The target was the bacterial CRISPR-associated endoribonuclease Cas2.

Target sequence: MHVVISYDIVNDRRRIKLAKVLLDYGKRVQKSVFECSIDEKNFDKLKKKVEKIIDYESDSVRYYFLCKKCKENIVVSGEGIVIEDEEIIIW

Starting binder: GEILEMGARLRRDGTLTLFAQVDDSPDGEHSVTFDKNGNIIKEERPFSADPEIRRQFLSRLRRHINESDEPSDAMRRALRLALRTLEAQ

This is the structural model for those sequences.
Amino acid sequence: MHVVISYDIVNDRRRIKLAKVLLDYGKRVQKSVFECSIDEKNFDKLKKKVEKIIDYESDSVRYYFLCKKCKENIVVSGEGIVIEDEEIIIW
Amino acid sequence: GEILEMGARLRRDGTLTLFAQVDDSPDGEHSVTFDKNGNIIKEERPFSADPEIRRQFLSRLRRHINESDEPSDAMRRALRLALRTLEAQ
Repeated sequence: MHVVISYDIVNDRRRIKLAKVLLDYGKRVQKSVFECSIDEKNFDKLKKKVEKIIDYESDSVRYYFLCKKCKENIVVSGEGIVIEDEEIIIW
Repeated sequence: GEILEMGARLRRDGTLTLFAQVDDSPDGEHSVTFDKNGNIIKEERPFSADPEIRRQFLSRLRRHINESDEPSDAMRRALRLALRTLEAQ
């Protein structure tokens, strides 16, 4: 399945942890947007990890499931789509 | 309190954010951001305000820098610079 994940996280720690999780499953396409090509089992694991990180009261995450044709028809304006190379470690 | 987790994010422009979660308390989160030269540019709940947590944080940071293979060379250099700045406080 193809999933676009958009998030609005207000806290630095939670946002950094969320990004590290999402990097294991997909690629960053905007500052707070990831695209993942994963099966249902891995999506369930991803969703559980996301839910353990976010603050239910102040954060939000949206999951947009795309069909194959919908994914192929994504239109991008601008050359700055690939945003930040970053390295994240947690210990 | 006790530090449960630490983390670092290094961006391509050299900006480094360090954080620590102390216990499960929402008030136990510390964060500091450094520019590419190791100058502090942002803080949330400064480590300097809690000497015991600062001590734990610096000890674990130093240990990770010296003993872990996880950081890239760029990350390790950024962490060393940040450690120097924090130790000078």

The structures and binding effects described here, however plausible, were computed rather than measured.

The first mutant was M6->W/R12->Y. Binder M6, on the first strand, paired its backbone with target W91 and packed against it, while loop residue R12 made a backbone hydrogen bond and a salt bridge to target D85. Predicted binding was weaker, and the starting sequence remained the parent. No reliable pose emerged, so the contacts could not explain the loss.

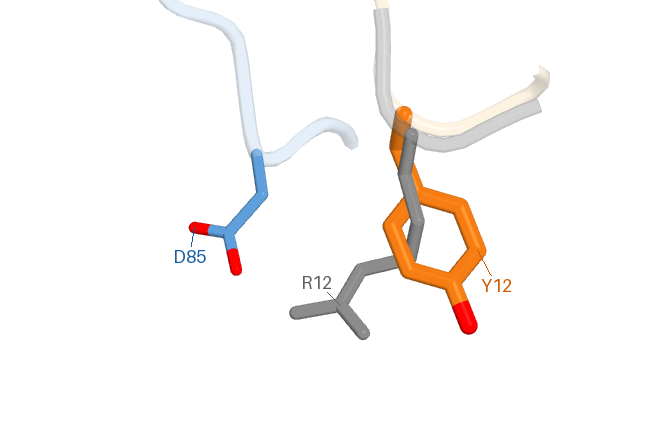
R12->Y near target D85, with the mutant laid onto the earlier pose, the old side chain gray, the new one orange and target residues blue. Each close-up shows one of several predicted models, with close polar atoms joined by dashes; a bond that most other predictions lack is treated as absent in the text.

R12->F/M75->L changed the same D85 partner along with binder M75, which lay against target E87 and I89 from the second helix. Modelled binding was judged equivalent, and the parent sequence stayed. Binder F12 kept the backbone bond and packed on target I83 and D85, perhaps offsetting the lost salt bridge, while L75 preserved the methionine's contacts.

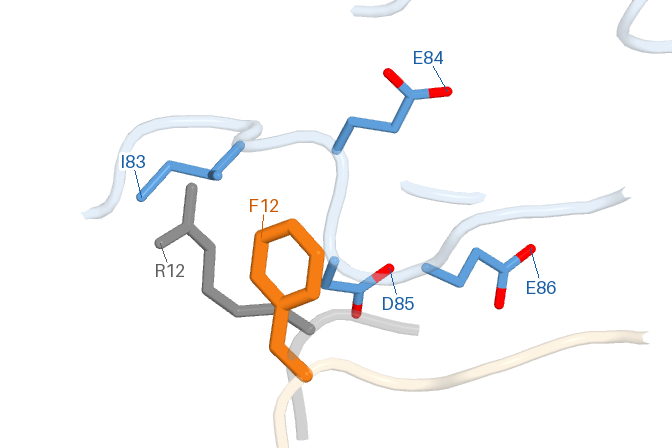
R12->F with target I83, E84, D85 and E86.

R9->Q replaced a first-strand arginine that packed on target I16, E86 and I88, close to the positive charge of target R15. It was expected to raise affinity, and became the parent sequence. Binder Q9 kept the isoleucine contacts and hydrogen-bonded to E86. A neutral amide probably satisfied that acid without repelling R15.

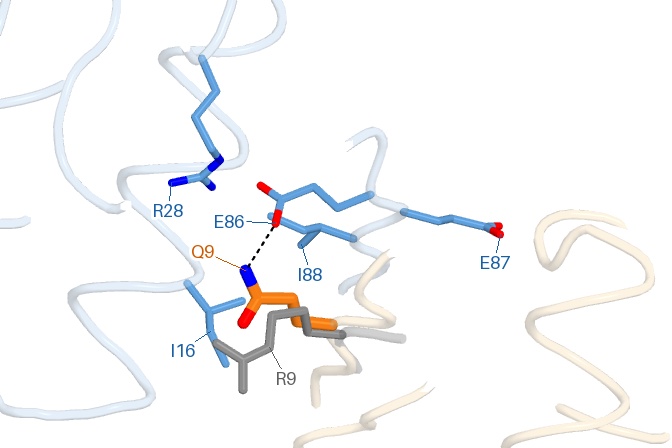
R9->Q with target I16, R28, E86, E87 and I88.

In R11->S/T17->Y, binder R11 had by now also come near target R15, and T17, on the second strand, rested on target D12 and I16. This one was predicted to bind worse. Binder S11 only grazed the target, and although Y17 reached the backbone of target R13, the hydrogen bonds from binder Q9 and S31 disappeared. The ring may have displaced its neighbours.

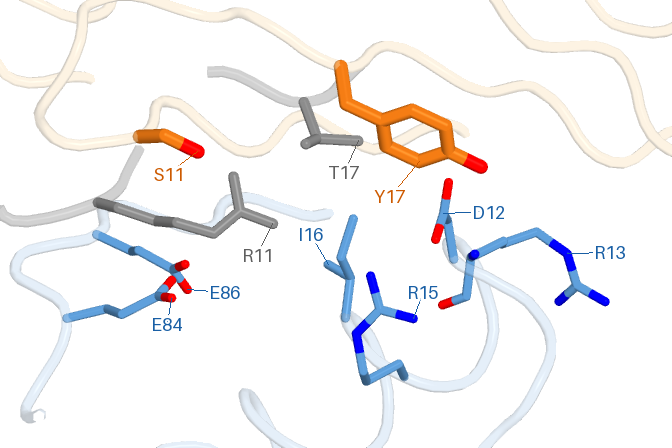
T17->Y and R11->S with target D12, R13, R15, I16, E84 and E86.

R12->D/S31->R altered the binder's salt bridge to target D85 and its third-strand hydrogen bond to target D12. Computed binding was much poorer than the parent's, with no dependable pose. An aspartate facing D85 could have been repelled, or the arginine could have been too long for the serine's place.

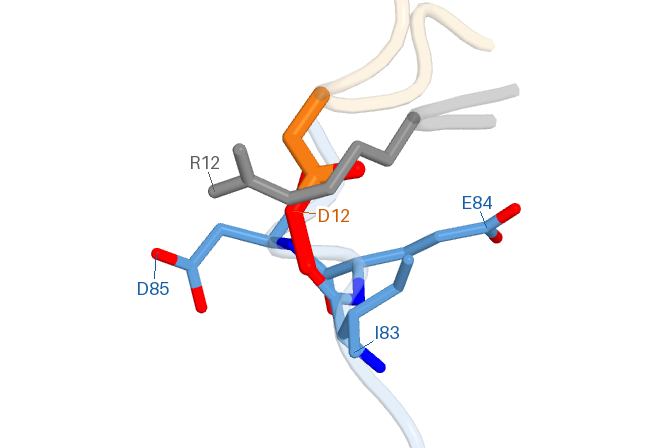
R12->D with target I83, E84 and D85.

H64->Y/M75->K changed both binder helices, where H64 touched target W91 and M75 touched target E87 and I89. The pair was expected to lower affinity sharply. Again the pose was uncertain. Putting a charge against I89 was a plausible cost, though the tyrosine could also have contributed.

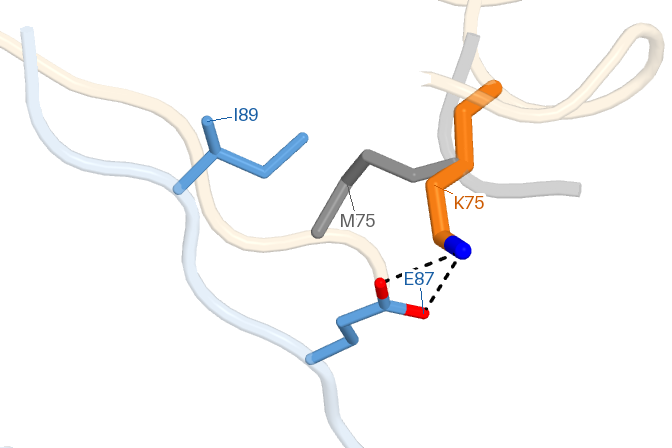
M75->K with target E87 and I89.

Next came R11->F/F19->Y, at the binder arginine near target R15 and the second-strand ring lying on target R13 and I16. The prediction was tighter binding, and both substitutions entered the parent sequence. Binder F11 packed on target R28, E84 and E86, while Y19 kept the old ring's contacts. Trading repulsion for packing along those long side chains seemed the likely benefit, but neither change was tested alone.

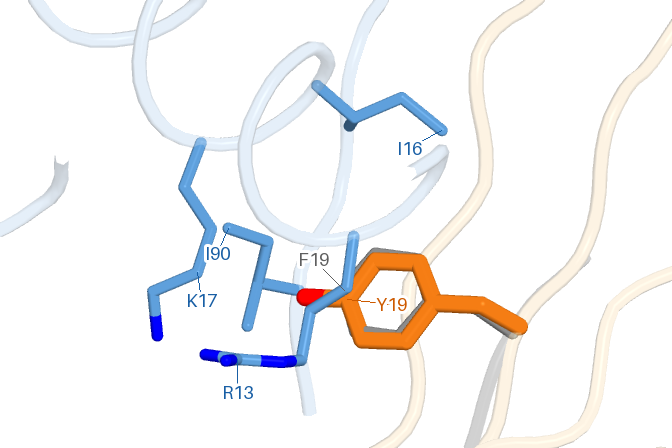
F19->Y with target R13, I16, K17 and I90.

T17->F/E70->N replaced the binder threonine on target D12 and I16 and a loop glutamate resting on target I89. Against the new parent, modelled binding was far worse. Of the threonine's partners F17 kept only I16, and N70 hardly reached the target. Binder Q9 lost its bond to target E86 and F11 left target R28 and E84, suggesting a shifted first strand.

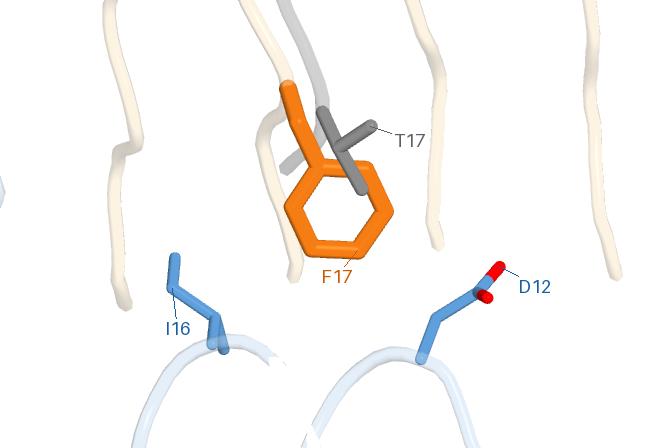
T17->F with target D12 and I16.

In L10->H/Y19->L, binder L10 paired with target E87 through its backbone, and Y19 covered target R13 and I16. A large drop in affinity was expected. H10 retained the backbone bond, but L19 lost R13 and binder T17 came away from target D12 and I16. Leucine probably lacked the flat face needed to support the arginine, although the histidine's share was unknown.

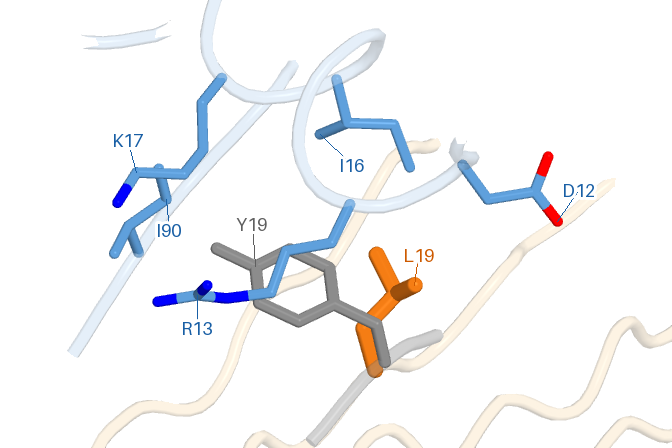
Y19->L with target D12, R13, I16, K17 and I90.

Y19->E changed that same binder ring over target R13 and I16 on its own. It was predicted to bind much more weakly. E19 still touched both residues but formed no salt bridge, and binder F11 lost its packing on target R28, E84 and E86. The site apparently preferred an aromatic surface to a complementary charge, which would sit poorly against I16.

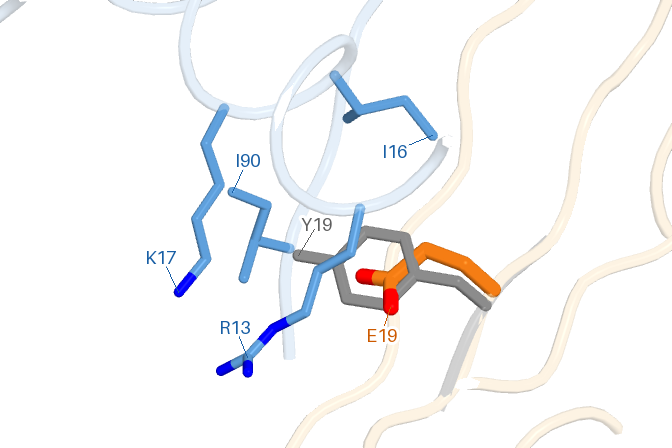
Y19->E with target R13, I16, K17 and I90.

Y19->E/E29->Y repeated that substitution and also replaced third-strand E29, which hydrogen-bonded to target N11 and formed a salt bridge with target R13. Computed binding again fell far below the parent's. Binder Y29 packed on target D12 and R13 without either polar bond, and E19 made only glancing contact. A ring on the neighbouring strand evidently could not stand in for Y19.

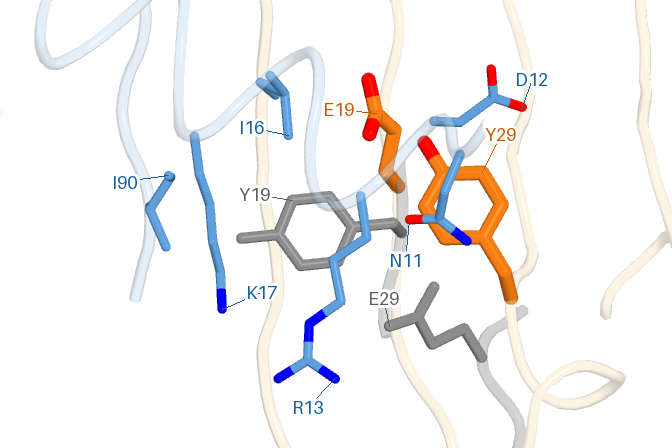
E29->Y and Y19->E with target N11, D12, R13, I16, K17 and I90.

T17->I/M75->Y enlarged the binder residue on target D12 and I16 and the one on target E87 and I89. This was expected to reduce affinity. Both new side chains kept those partners, yet binder F11 lost its packing. Extra bulk may have altered how the binder sat, but the local contacts did not show which change mattered.

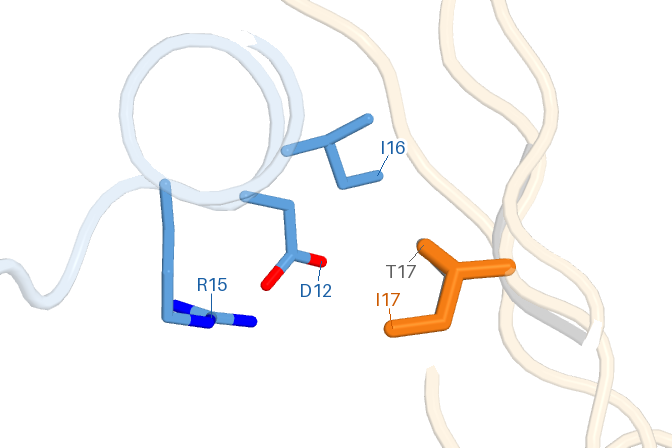
T17->I with target D12, R15 and I16.

Q9->Y replaced the binder glutamine that lay on target I16 and I88 and bonded to target E86. Predicted binding was far weaker. Y9 kept all of these and added a hydrogen bond to target R28, but binder F11 lost target E84 and E86, and R12 lost its packing on target D85. The ring seemed to gain contacts at its neighbours' expense.

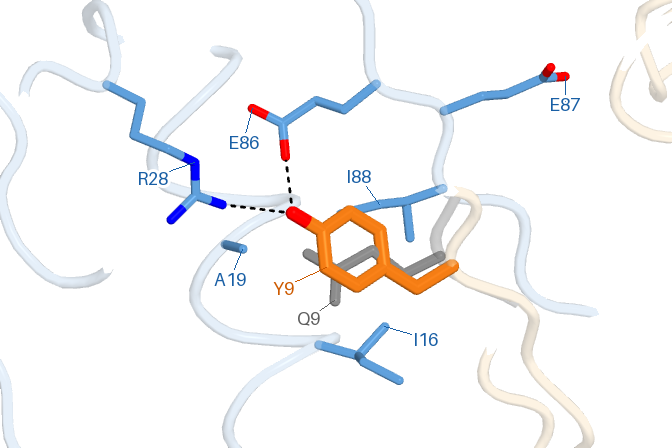
Q9->Y with target I16, A19, R28, E86, E87 and I88.

E29->Q/P71->D changed the binder's partner for target N11 and R13 and a loop proline packed on target I89. Modelled binding was judged worse. Q29 exchanged the salt bridge for hydrogen bonds to the target backbone, while D71 brought a negative charge close to target E87 and binder E70 left I89. Repulsion and a loosened loop were plausible causes.

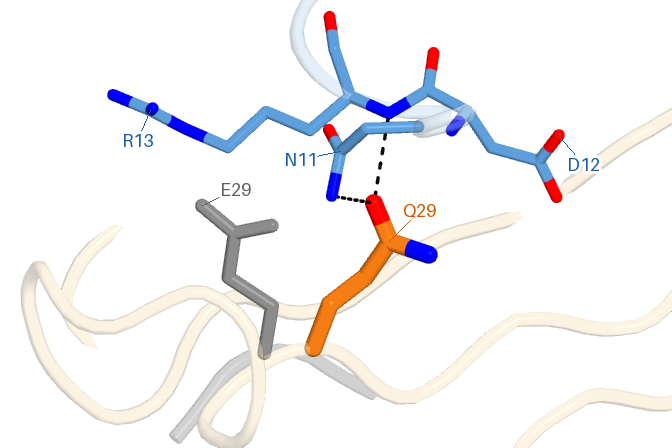
E29->Q with target N11, D12 and R13.

S72->Y, in the same binder loop, replaced a serine that hydrogen-bonded to target E87 through both backbone and side chain. Lower affinity was expected. Y72 found no stable contact, and binder E70 and P71 both came off target I89. The small serine had probably anchored the whole loop.

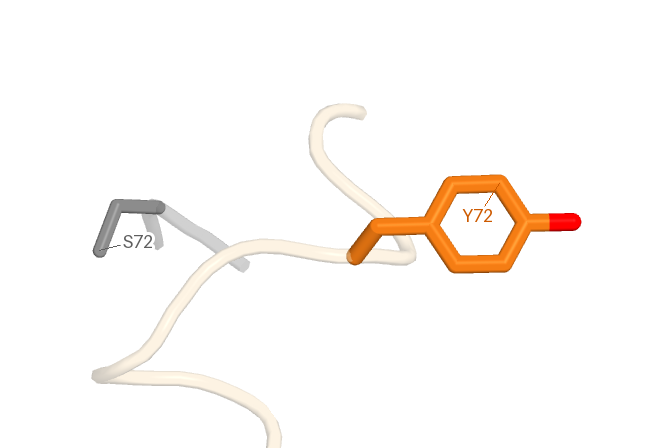
S72->Y with the old binder laid onto the new pose and no target residue near enough to draw.

F11->Y added a hydroxyl to the binder ring packed on target R28, E84 and E86. The mutant was predicted to bind less well. Y11 merely brushed target R15 and E86, and binder R12 lost its packing on target D85. The hydroxyl was presumably hard to accommodate where the plain ring had sat.

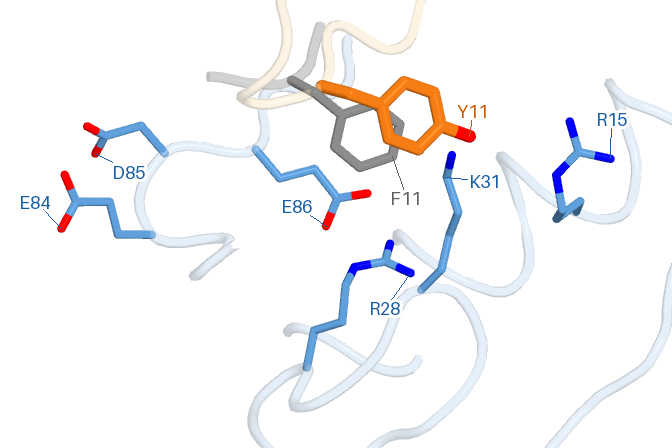
F11->Y with target R15, R28, K31, E84, D85 and E86.

L10->Y/H64->F changed the binder residue whose backbone paired with target E87 and the first-helix histidine on target W91. Computed binding improved, and this became the parent sequence. Y10 made the same backbone bond, while F64 packed on both I89 and W91 of the target. A nonpolar ring likely suited that hydrophobic pair, though Y10 may have helped in ways the contacts did not reveal.

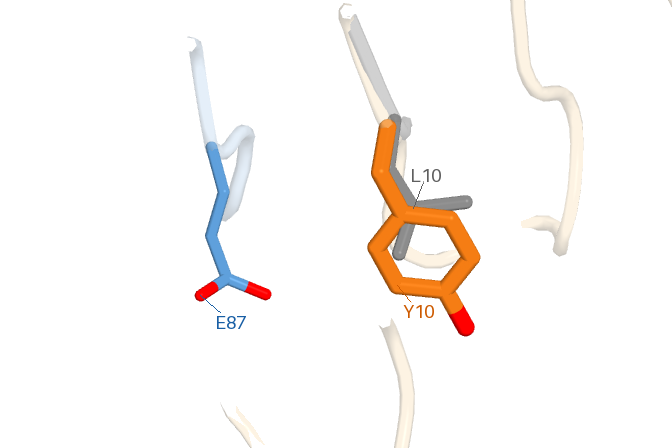
L10->Y with target E87.

In F11->H/E44->I, binder F11 now lay on target R28, I83 and E86, and fourth-strand E44 sat near the like charge of target D12. Affinity was expected to fall steeply. Both H11 and I44 were left with marginal contact. Any relief of repulsion was apparently outweighed by lost packing, in keeping with the other polar residues tried at binder position 11.

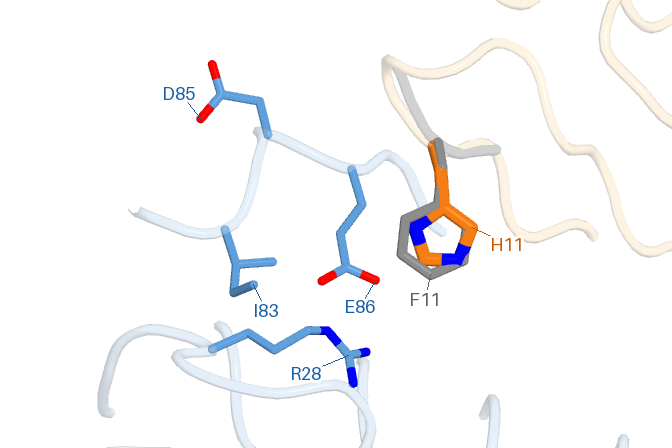
F11->H with target R28, I83, D85 and E86.

E29->L/T33->L replaced the binder glutamate bonded to target N11 and R13 and a threonine on the same strand that only skimmed target D12. Predicted binding was about the same, and the parent stayed. L29 packed on target N11, D12 and R13, while L33 made no lasting contact. Binder E5 picked up a salt bridge to R13, which may have helped compensate.

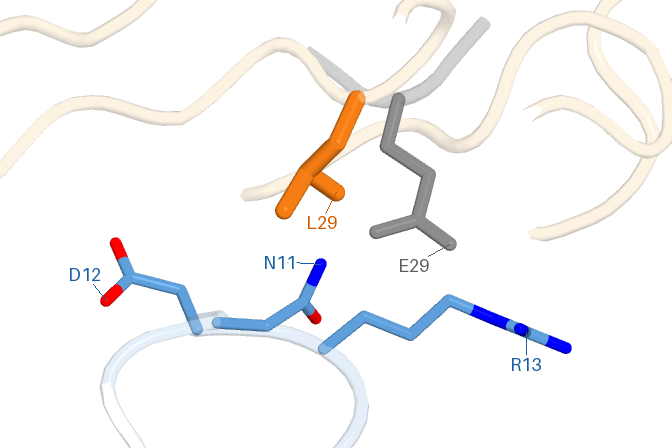
E29->L with target N11, D12 and R13.

The best design overall therefore carried R9->Q/L10->Y/R11->F/F19->Y/H64->F. It was predicted to bind far better than the starting sequence, with a confidently modelled interface.

Final binder: GEILEMGAQYFRDGTLTLYAQVDDSPDGEHSVTFDKNGNIIKEERPFSADPEIRRQFLSRLRRFINESDEPSDAMRRALRLALRTLEAQ

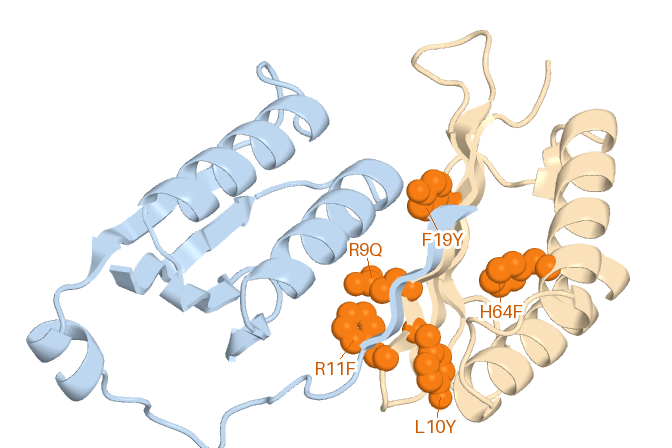
The final complex, with the target pale blue, the binder pale orange and side chains differing from the start as orange spheres.

The predictions favored a binder whose first strand paired along target D85 to W91, through the backbones of binder positions 6, 8, 10 and 12. Beside that pairing they favored a neutral glutamine at 9 and phenylalanine at 11, hydrophobic cover for target I89 and W91 from F64 and methionine or leucine at 75, and serine at 72 to hold target E87. On the target helix, R13 and I16 were best served by an aromatic ring at binder 19, with a small threonine beside it at 17. The salt bridges from binder 12 and 29 appeared replaceable by nonpolar packing.

The predictions argued against positive charge near target R15, an acid at binder 19, tyrosine at 9 or 72, and polar groups at 11. Less certainly, since these came only in pairs, they disfavored bulk at binder 17, lysine or tyrosine at 75, and acids placed next to target D85 or E87.